# Nanobody design against the toxin protein HicA

The target is HicA, from an uncultured gammaproteobacterium; the chain used may be one domain of the full protein. HicA proteins are the toxins of HicAB toxin–antitoxin systems, and they typically act by cutting RNA.

Target sequence: MNNKQRKILKKIMTTPALASVEFDEVVKCMVAMGCDFKQGEGSRVAFIIGSEVLVIHKPHPNKELKRYAVKQLQLFIKQTEDFL

The binder is a nanobody (VHH), a single antibody domain that reaches its target mainly through three loops, CDR1 to CDR3. Residues are numbered sequentially along each chain shown, not by an antibody scheme.

Starting design: QVQLVQSGGGLVQAGGSLRLSCAASVRLSLIETIGWYRQAPGKQRELVADISNDGSTNYADSGKGRFTISRDNAKNTVYLQMNRLKPEDTAVYYCHAKSLIYPDEDAWGQGTQVTVSS

Predicted structure:
């Protein structure tokens, strides 16, 4: 994980959840931390590590995740810290 | 929350050496800074040394040239090698970390006594 990805992680983990978190940067950050990334049906995507899975919707046409999705991501990261 | 488990420390004569260890509950890549503070009786807790995620180190003047901080990413462990110890180094040493995934919570180890006899 490089310095840019560490800055993205700090942004993801900011409380309360920001509206400025970009999906493409999240994917790169999560993969660099050791998650698998899989495209599902429609707009659904999954982040997978160990036995844990987070399913969210890819934002479109916007680049940014909804604040609710960022909150889900924060919880997933904390719940999966042992695998990261 | 990051848990920090310390080992090392004890009683040593002046001029001696000790190595302190601090094991983190998460990978060091998820930690922004990790290192040691110390607190002597009647004194404020002060920085001794830390190491940042990018590998850069920071040393307080009191231990500069005698103390070396290092890390082993495979073991999620940071080490403080303390050489040429002086009675003035007597204190409780605390491991401290700032996490990338728990940004509102500083983590502290349980503390270990270092006593340097003359």
């Amino acid at each position: 994980m490089n310095n840019k990805q560490r800055k993205i992680l700090k942004k993801i983990m900011t409380t309360p959840a920001l509206a400025s978190v970009e999906f493409d940067e999240v994917v790169k950050c999560m993969v660099a931390m050791g998650c698998d990334f899989k495209q599902g049906e429609g707009s659904r995507v999954a982040f997978i590590i160990g036995s844990e899975v987070l399913v969210i919707h890819k934002p479109h046409p916007n680049k940014e995740l909804k604040r609710y999705a960022v909150k889900q991501l924060q919880l997933f990261i904390k719940q999966t810290e042992d695998f990261l | 929350q990051v848990q920090l488990v310390q080992s090392g420390g004890g009683l040593v004569q002046a001029g001696g050496s000790l190595r302190l260890s601090c094991a983190a509950s998460v990978r060091l890549s998820l930690i922004e800074t990790i290192g040691w503070y110390r607190q002597a009786p009647g004194k404020q807790r002060e920085l001794v040394a830390d190491i940042s995620n990018d590998g850069s180190t920071n040393y307080a003047d009191s231990g500069k040239g005698r103390f070396t901080i290092s890390r082993d990413n495979a073991k999620n462990t940071v080490y403080l090698q303390m050489n040429r110890l002086k009675p003035e180094d007597t204190a409780v040493y605390y491991c401290h970390a700032k996490s990338l995934i728990y940004p509102d919570e500083d983590a502290w180890g349980q503390g270990t006594q270092v006593t340097v006899s003359s």

## The site on HicA

The site lies mostly on helices. It has a greasy part (Leu9, Met13, Met33 and Ile77, with Met1 and Leu84 in loops) and a charged part, with Arg6, Lys10 and Lys78 positive and Glu81 negative. Asn3 lies at the edge.

Every structure here is computed, and every reported effect rests on how a structure prediction model scored the interface, not on a measurement. Whether any of these designs really binds is unknown. Each design was built on the incumbent, the best one so far, which at first was the starting design.

## Glu32, Asp54 and Leu100

The first design had glycine in place of Glu32, in CDR1. It was assessed for binding to the target, and was predicted to bind far less strongly than the incumbent, which stayed. Glu32 had formed a salt bridge with the target's Lys10. Glycine has no side chain to carry a charge, which probably explains the loss, though the model reached no reliable placement for the variant.

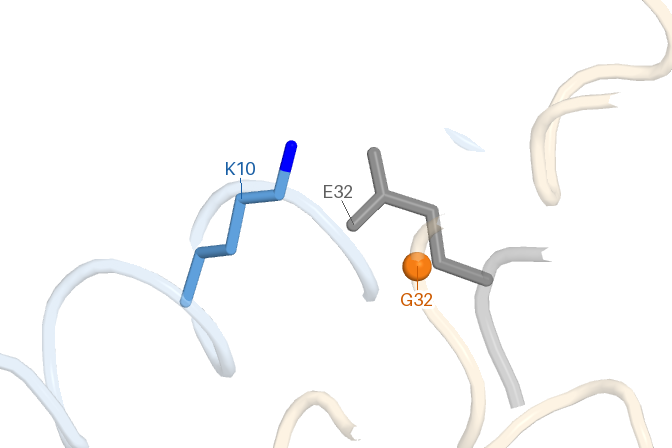
Glycine in place of Glu32, with the old side chain in gray, the new residue in orange and the target's Lys10 in blue. These views use one predicted model apiece and draw its polar contacts as dashes; a bond that most other predictions lack is treated as absent in the text.

The next design had serine in place of Asp54, in CDR2. With this substitution, the target was predicted to find the binder an essentially unchanged partner, and the incumbent was kept. Asp54 had only grazed the target's Asn3, and serine did the same. With so little contact at stake, the acid's charge probably counted for little.

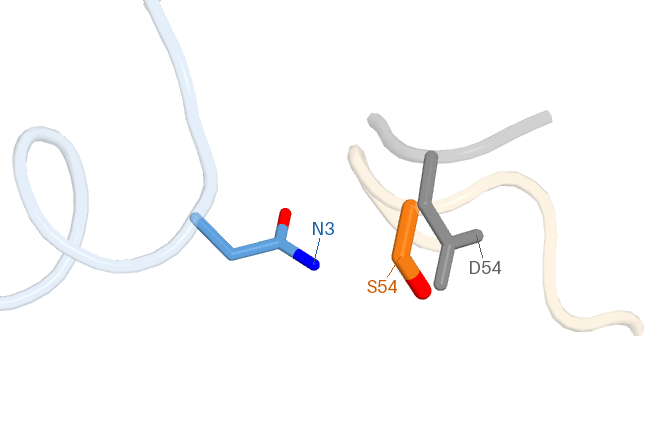
Serine in place of Asp54, shown with the target's Asn3.

Another design had tryptophan in place of Leu100, in CDR3. According to the prediction, it bound the target worse than the incumbent, which was retained. Leu100 had rested against the target's Arg6 and Leu9. Tryptophan kept both and added Lys10, while Pro103 also reached Lys10 and the Asp104 side chain hydrogen-bonded to the backbone of Thr15. Arg27 lost its packing against Leu84. The contacts don't clearly explain the result; the bulk of tryptophan may have been a poor fit.

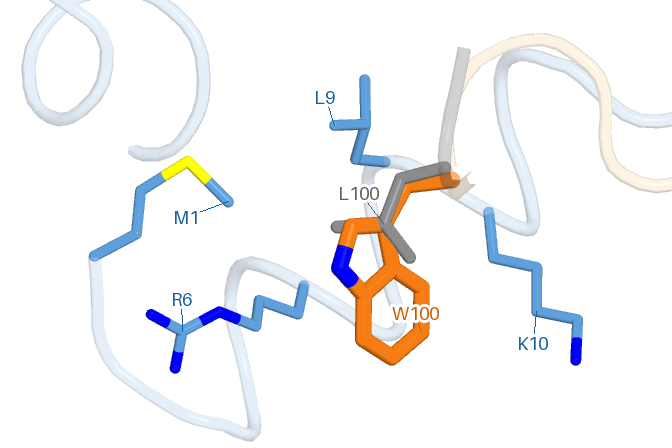
Tryptophan in place of Leu100, shown with the target's Met1, Arg6, Leu9 and Lys10.

The same position then received aspartate in place of Leu100. Binding to the target after this substitution was, tentatively, much reduced in the prediction, and the incumbent stood. No trustworthy pose came out, so the new contacts can't be read. A likely reason is that a charged side chain is a poor replacement for a greasy one against Leu9.

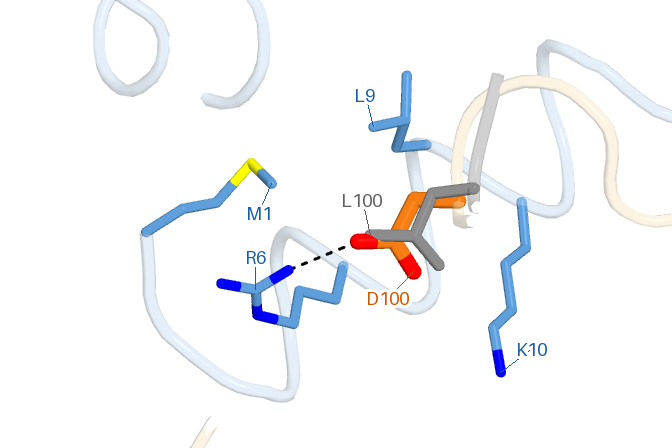
Aspartate in place of Leu100, shown with the target's Met1, Arg6, Leu9 and Lys10.

## Leu30 and Tyr102

In CDR1, a design had glycine in place of Leu30. With that change, predicted affinity for the target would probably fall sharply, so the incumbent remained. Leu30 had packed against the target's Leu84. Glycine offers no side chain for that greasy contact, which probably hurt, although the variant's pose was too uncertain to inspect.

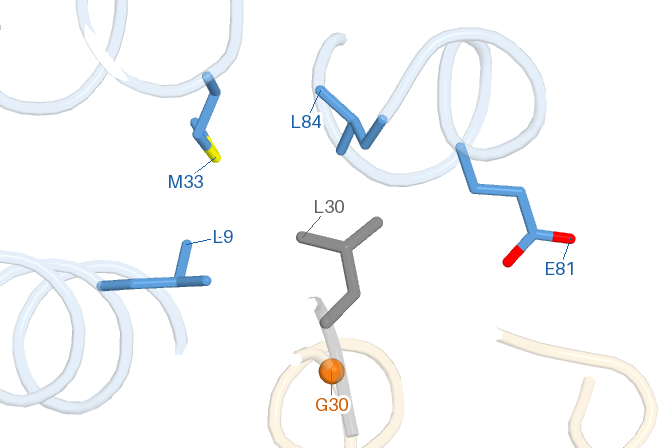
Glycine in place of Leu30, shown with the target's Leu9, Met33, Glu81 and Leu84.

A triple design combined tyrosine in place of Glu32, tyrosine in place of Asn53 in CDR2, and phenylalanine in place of Tyr102 in CDR3. Assessed for target binding, it was predicted to bind less strongly than the incumbent, which was kept. Before the change, Glu32 had its salt bridge with Lys10, Asn53 a hydrogen bond to Arg6, and Tyr102 a hydrogen bond to Glu81. Tyrosine can't replace the charge of Glu32, and phenylalanine lacks tyrosine's hydroxyl, but the pose was unreliable and the three effects can't be separated.

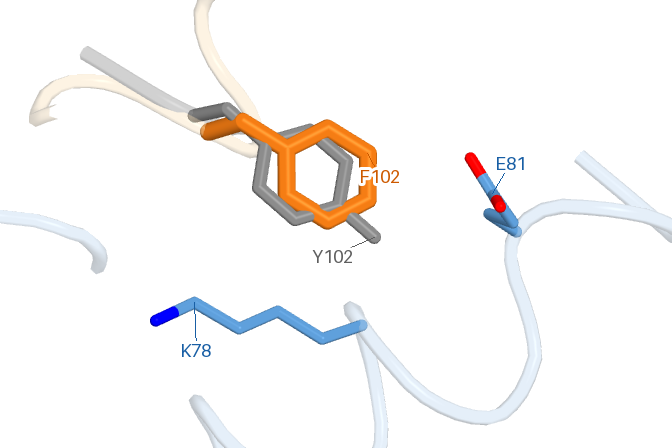
Phenylalanine in place of Tyr102, shown with the target's Lys78 and Glu81.

Next came leucine in place of Tyr102 alone. If this were engineered into the binder, the target was predicted to find it a much looser partner, and the incumbent stayed. Tyr102 had packed on Lys78 and Glu81 as well as hydrogen-bonding to Glu81. Leucine has no polar group to offer that acid, a plausible cause, though no dependable pose was available to confirm it.

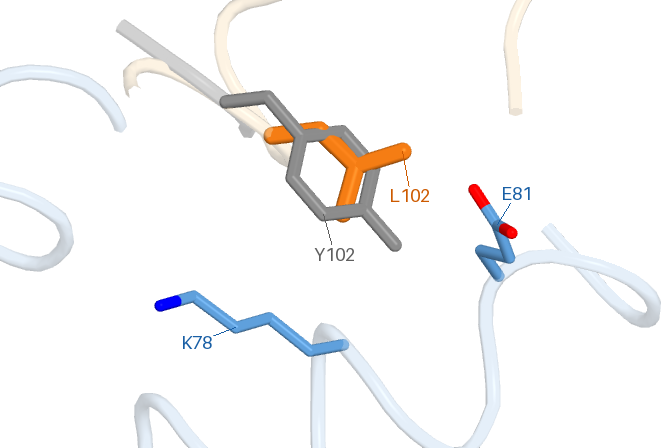
Leucine in place of Tyr102, shown with the target's Lys78 and Glu81.

Another triple design had tyrosine in place of Arg27 in CDR1, proline in place of Leu100, and tryptophan in place of Tyr102. According to the prediction, it bound the target far worse than the incumbent, which was retained. Arg27 had packed on Leu84 and hydrogen-bonded to its backbone through its side chain. Changes at three contact positions came together and the pose was unclear, so the damage can't be assigned to any one of them.

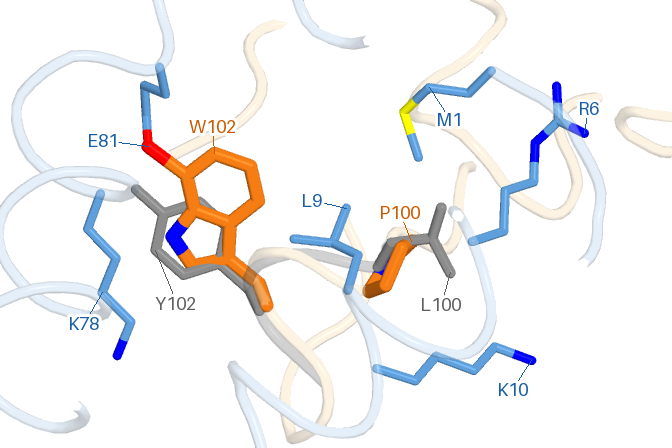
Proline in place of Leu100 and tryptophan in place of Tyr102, shown with the target's Met1, Arg6, Leu9, Lys10, Lys78 and Glu81.

## Asp104 and the tip of CDR3

Further along CDR3, a design had phenylalanine in place of Asp104. Binding to the target was, tentatively, strongly reduced in the prediction, and the incumbent was kept. Asp104 had made only slight contact with the target's Thr15, so lost contacts don't explain so large a drop. Nor did the model place the variant with any certainty.

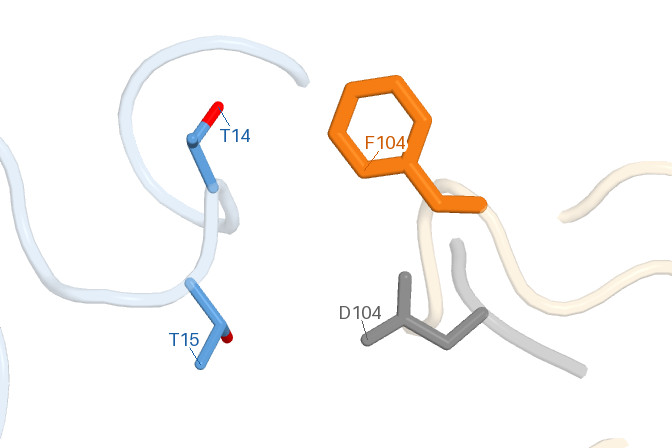
Phenylalanine in place of Asp104, shown with the target's Thr14 and Thr15.

Three neighbouring substitutions followed together: arginine in place of Leu100, leucine in place of Ile101, and asparagine in place of Asp104. In that event, predicted affinity for the target would probably drop by a large margin, so the incumbent stood. Ile101 had packed on the target's Leu9, Ile77 and Glu81. Arginine would bring a positive charge towards Arg6, which may have been unfavorable, but the pose was unreliable and no single change can be blamed.

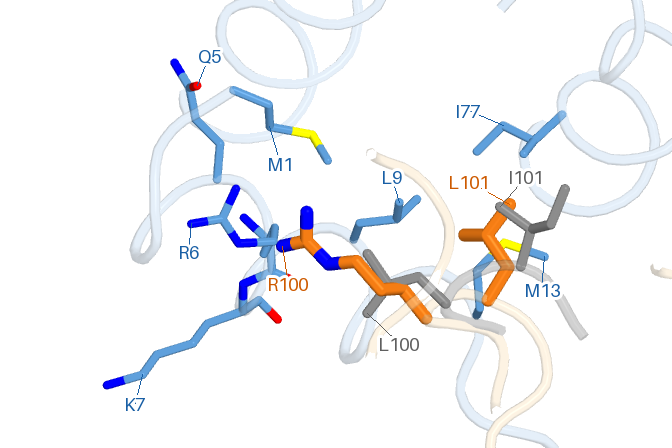
Arginine in place of Leu100 and leucine in place of Ile101, laid onto the earlier design's pose, with the target's Met1, Gln5, Arg6, Lys7, Leu9, Met13 and Ile77.

At position 102, a design had alanine in place of Tyr102. Assessed against the target, it was predicted to bind less strongly than the incumbent, which remained. Alanine kept no lasting contact with Lys78 or Glu81, probably because it is too small, and Ile101 lost Leu9. The binder shifted its contacts elsewhere: the backbone of Gln1 hydrogen-bonded to Glu81, the Arg27 side chain to the backbone of Met33, and Leu30 packed on Met33. These gains evidently didn't compensate.

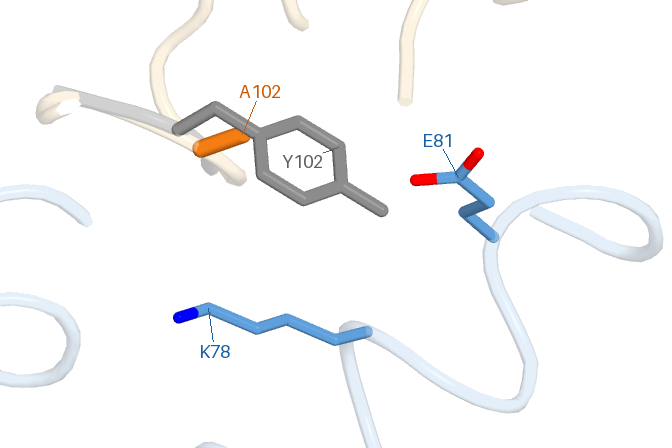
Alanine in place of Tyr102, shown with the target's Lys78 and Glu81.

Beside it, a design had valine in place of Ile101. With this change, the target was predicted to find the binder a tighter partner, and the variant became the incumbent. Valine kept the contacts with Ile77 and Glu81, gave up Leu9 and picked up Lys78, while Tyr102 lost its hydrogen bond to Glu81. These contacts don't explain the gain.

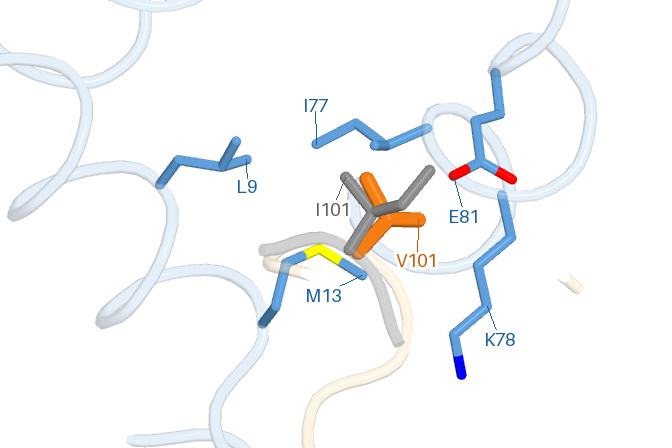
Valine in place of Ile101, shown with the target's Leu9, Met13, Ile77, Lys78 and Glu81.

On that background, a design had arginine in place of Tyr102. According to the prediction, it bound the target better than the incumbent and took its place. Tyrosine had been packing on Lys78 and Glu81. Arginine kept both contacts, and its side chain added a salt bridge with Glu81 and a hydrogen bond to the backbone of Lys78. A positive charge facing an acid is the likely reason.

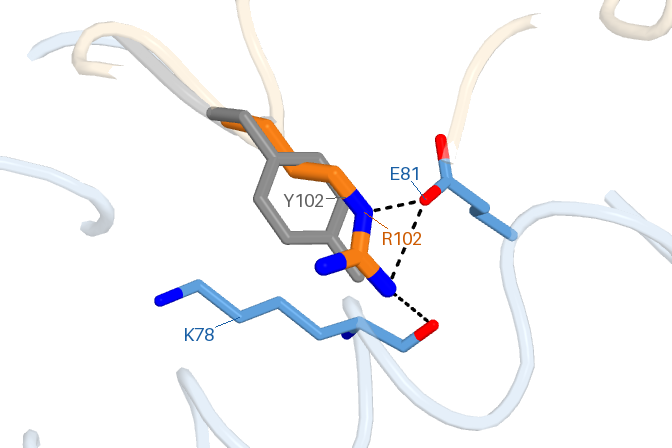
Arginine in place of Tyr102, shown with the target's Lys78 and Glu81.

## The greasy patch, from Pro103 to CDR1

A triple design in CDR3 had methionine in place of Leu100, leucine in place of Val101, and methionine in place of Pro103. Binding to the target was, tentatively, greatly reduced in the prediction, and the incumbent stayed. Met100 gained Lys10, and Leu101 exchanged Lys78 for Leu9. Met103 lost Pro103's contact with the target's Met13, and Val26 lost Glu81. Gln1 and Arg27 formed new contacts with Glu81 and Met33. The lost contacts may have mattered, but the three substitutions can't be separated.

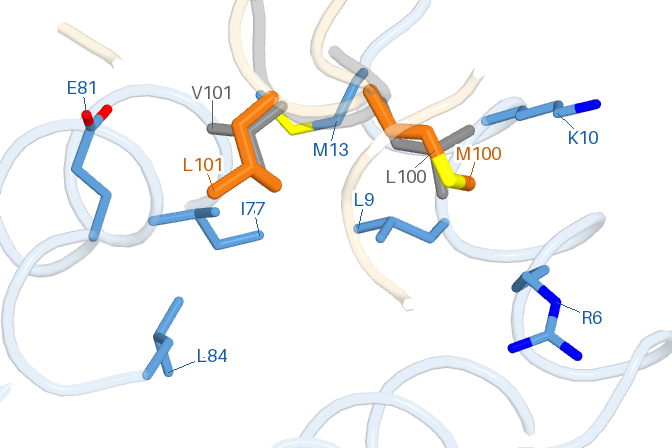
Leucine in place of Val101 and methionine in place of Leu100, shown with the target's Arg6, Leu9, Lys10, Met13, Ile77, Glu81 and Leu84.

Back in CDR1, a design had tyrosine in place of Leu30. In that event, predicted affinity for the target would probably stay put, and the incumbent was kept. In this background Leu30 touched its neighbours only lightly, whereas tyrosine packed firmly on Met1, Leu9, Met33 and Leu84. Glu32 and Leu100 also packed on Lys10, but Val26 and Arg102 lost their packing on Glu81. Gains and losses may have roughly cancelled.

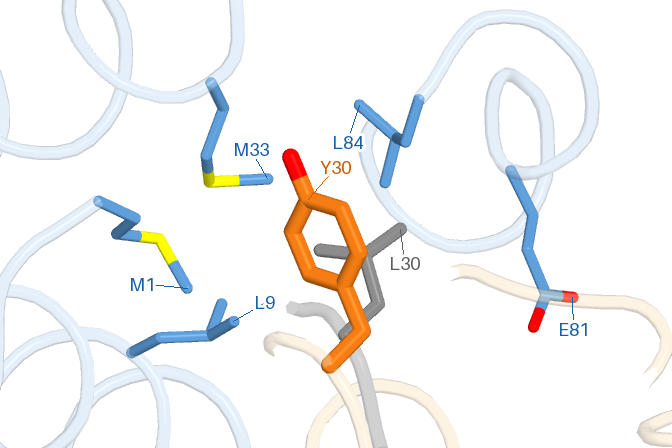
Tyrosine in place of Leu30, shown with the target's Met1, Leu9, Met33, Glu81 and Leu84.

Glycine in place of Leu30 was also tested on this newer background. Assessed for binding, the variant was predicted to bind the target far less strongly than the incumbent, which was retained. Glycine held no stable contact with the target, and Arg102 no longer packed on Glu81. The missing greasy side chain is the probable cause.

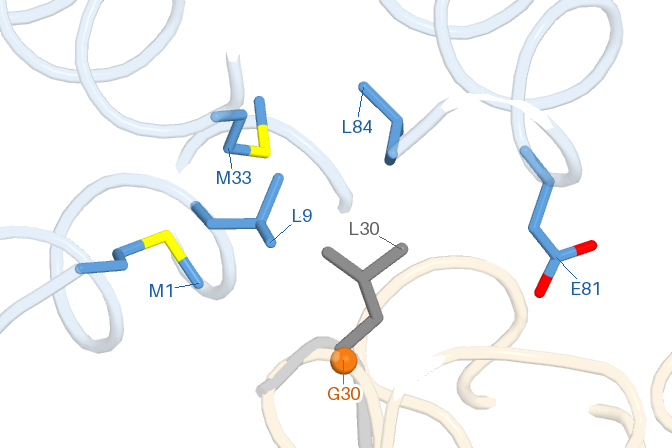
Glycine in place of Leu30 on the newer background, shown with the target's Met1, Leu9, Met33, Glu81 and Leu84.

The next design combined threonine in place of Ser29, tyrosine in place of Leu30, and isoleucine in place of Val101. With all three engineered in, the target was predicted to find the binder a tighter partner, and this design became the incumbent. Thr29 hydrogen-bonded to Arg6. Tyr30 packed on Met1, Leu9, Met33 and Leu84, and its side chain hydrogen-bonded to the backbone of Met33. Ile101 kept valine's contacts, and Leu100 gained Lys10. Tyrosine alone had changed little, so the gain probably needed at least one of its partners, but which one is unknown.

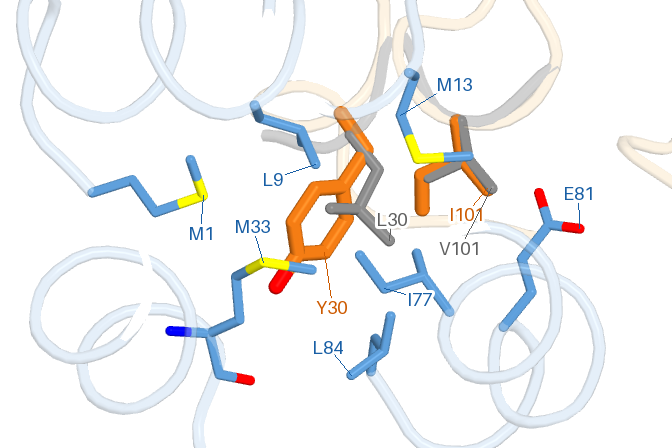
Isoleucine in place of Val101 and tyrosine in place of Leu30, shown with the target's Met1, Leu9, Met13, Met33, Ile77, Glu81 and Leu84.

A further design had glutamate in place of Asp54, phenylalanine in place of Leu100, and alanine in place of Pro103. According to the prediction, it bound the target worse than the incumbent, which was kept. Glu54 still only brushed Asn3, Phe100 kept leucine's three contacts, and Asn53 gained a hydrogen bond to Arg6. Ala103 lost Met13, perhaps because it is smaller than proline. That may have contributed, but the design doesn't isolate it.

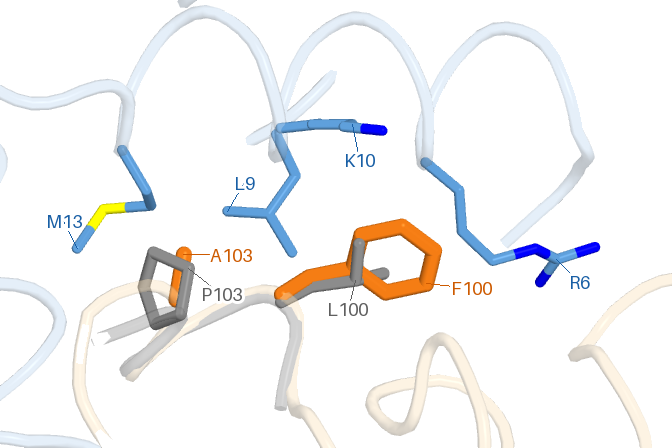
Phenylalanine in place of Leu100 and alanine in place of Pro103, shown with the target's Arg6, Leu9, Lys10 and Met13.

The best design overall was therefore the one with Thr29, Tyr30, Ile101 and Arg102, predicted to bind far better than the starting design. Position 101 had returned to its original isoleucine, leaving three net changes.

Final design: QVQLVQSGGGLVQAGGSLRLSCAASVRLTYIETIGWYRQAPGKQRELVADISNDGSTNYADSGKGRFTISRDNAKNTVYLQMNRLKPEDTAVYYCHAKSLIRPDEDAWGQGTQVTVSS

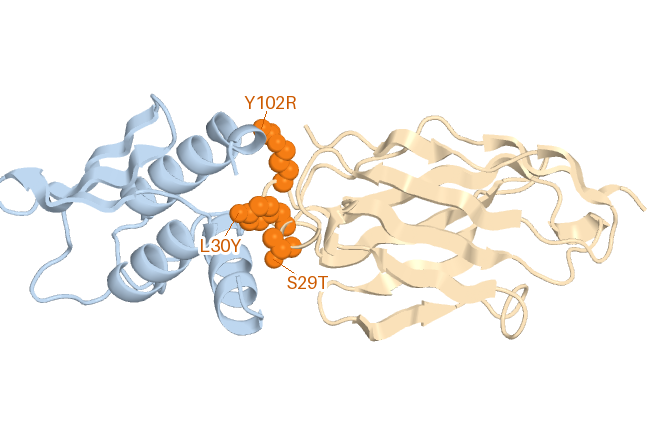
The whole final complex, with the target in pale blue, the binder in pale orange, and the side chains that differ from the start as orange spheres.

## What this target wants from a binder

The predictions favor matching charges at two points. Position 32 should carry an acid for the target's Lys10: glycine there was much worse, and tyrosine appeared only in a losing combination. Position 102 should carry arginine for Glu81. Alanine and leucine both lost ground there, and phenylalanine and tryptophan appeared only in losing combinations.

Between these points, the predictions favor greasy side chains of the right size. Leucine suited position 100 best: tryptophan and aspartate were each worse alone, while proline, arginine, methionine and phenylalanine came only in losing groups. Position 30 needs a real side chain, since glycine failed badly on two backgrounds. Tyrosine was neutral there alone but belonged to the best combination, alongside Thr29 and its hydrogen bond to Arg6.

At position 101, valine helped when Tyr102 was present, and isoleucine returned within a winning group, so the choice seems to depend on its surroundings. Leucine there appeared only in losing groups. Pro103 is best left alone, with some doubt: methionine and alanine both lost its contact with Met13, but never as single changes.

Away from the main contacts, Asp54 tolerated serine, so it seems to offer little to gain. Asp104 should not become phenylalanine, even though the contacts don't show why. In short, the predictions favor an acid for Lys10, an arginine for Glu81 and well-sized greasy residues between them, and they warn against glycine at positions 30 and 32 and a charge at position 100.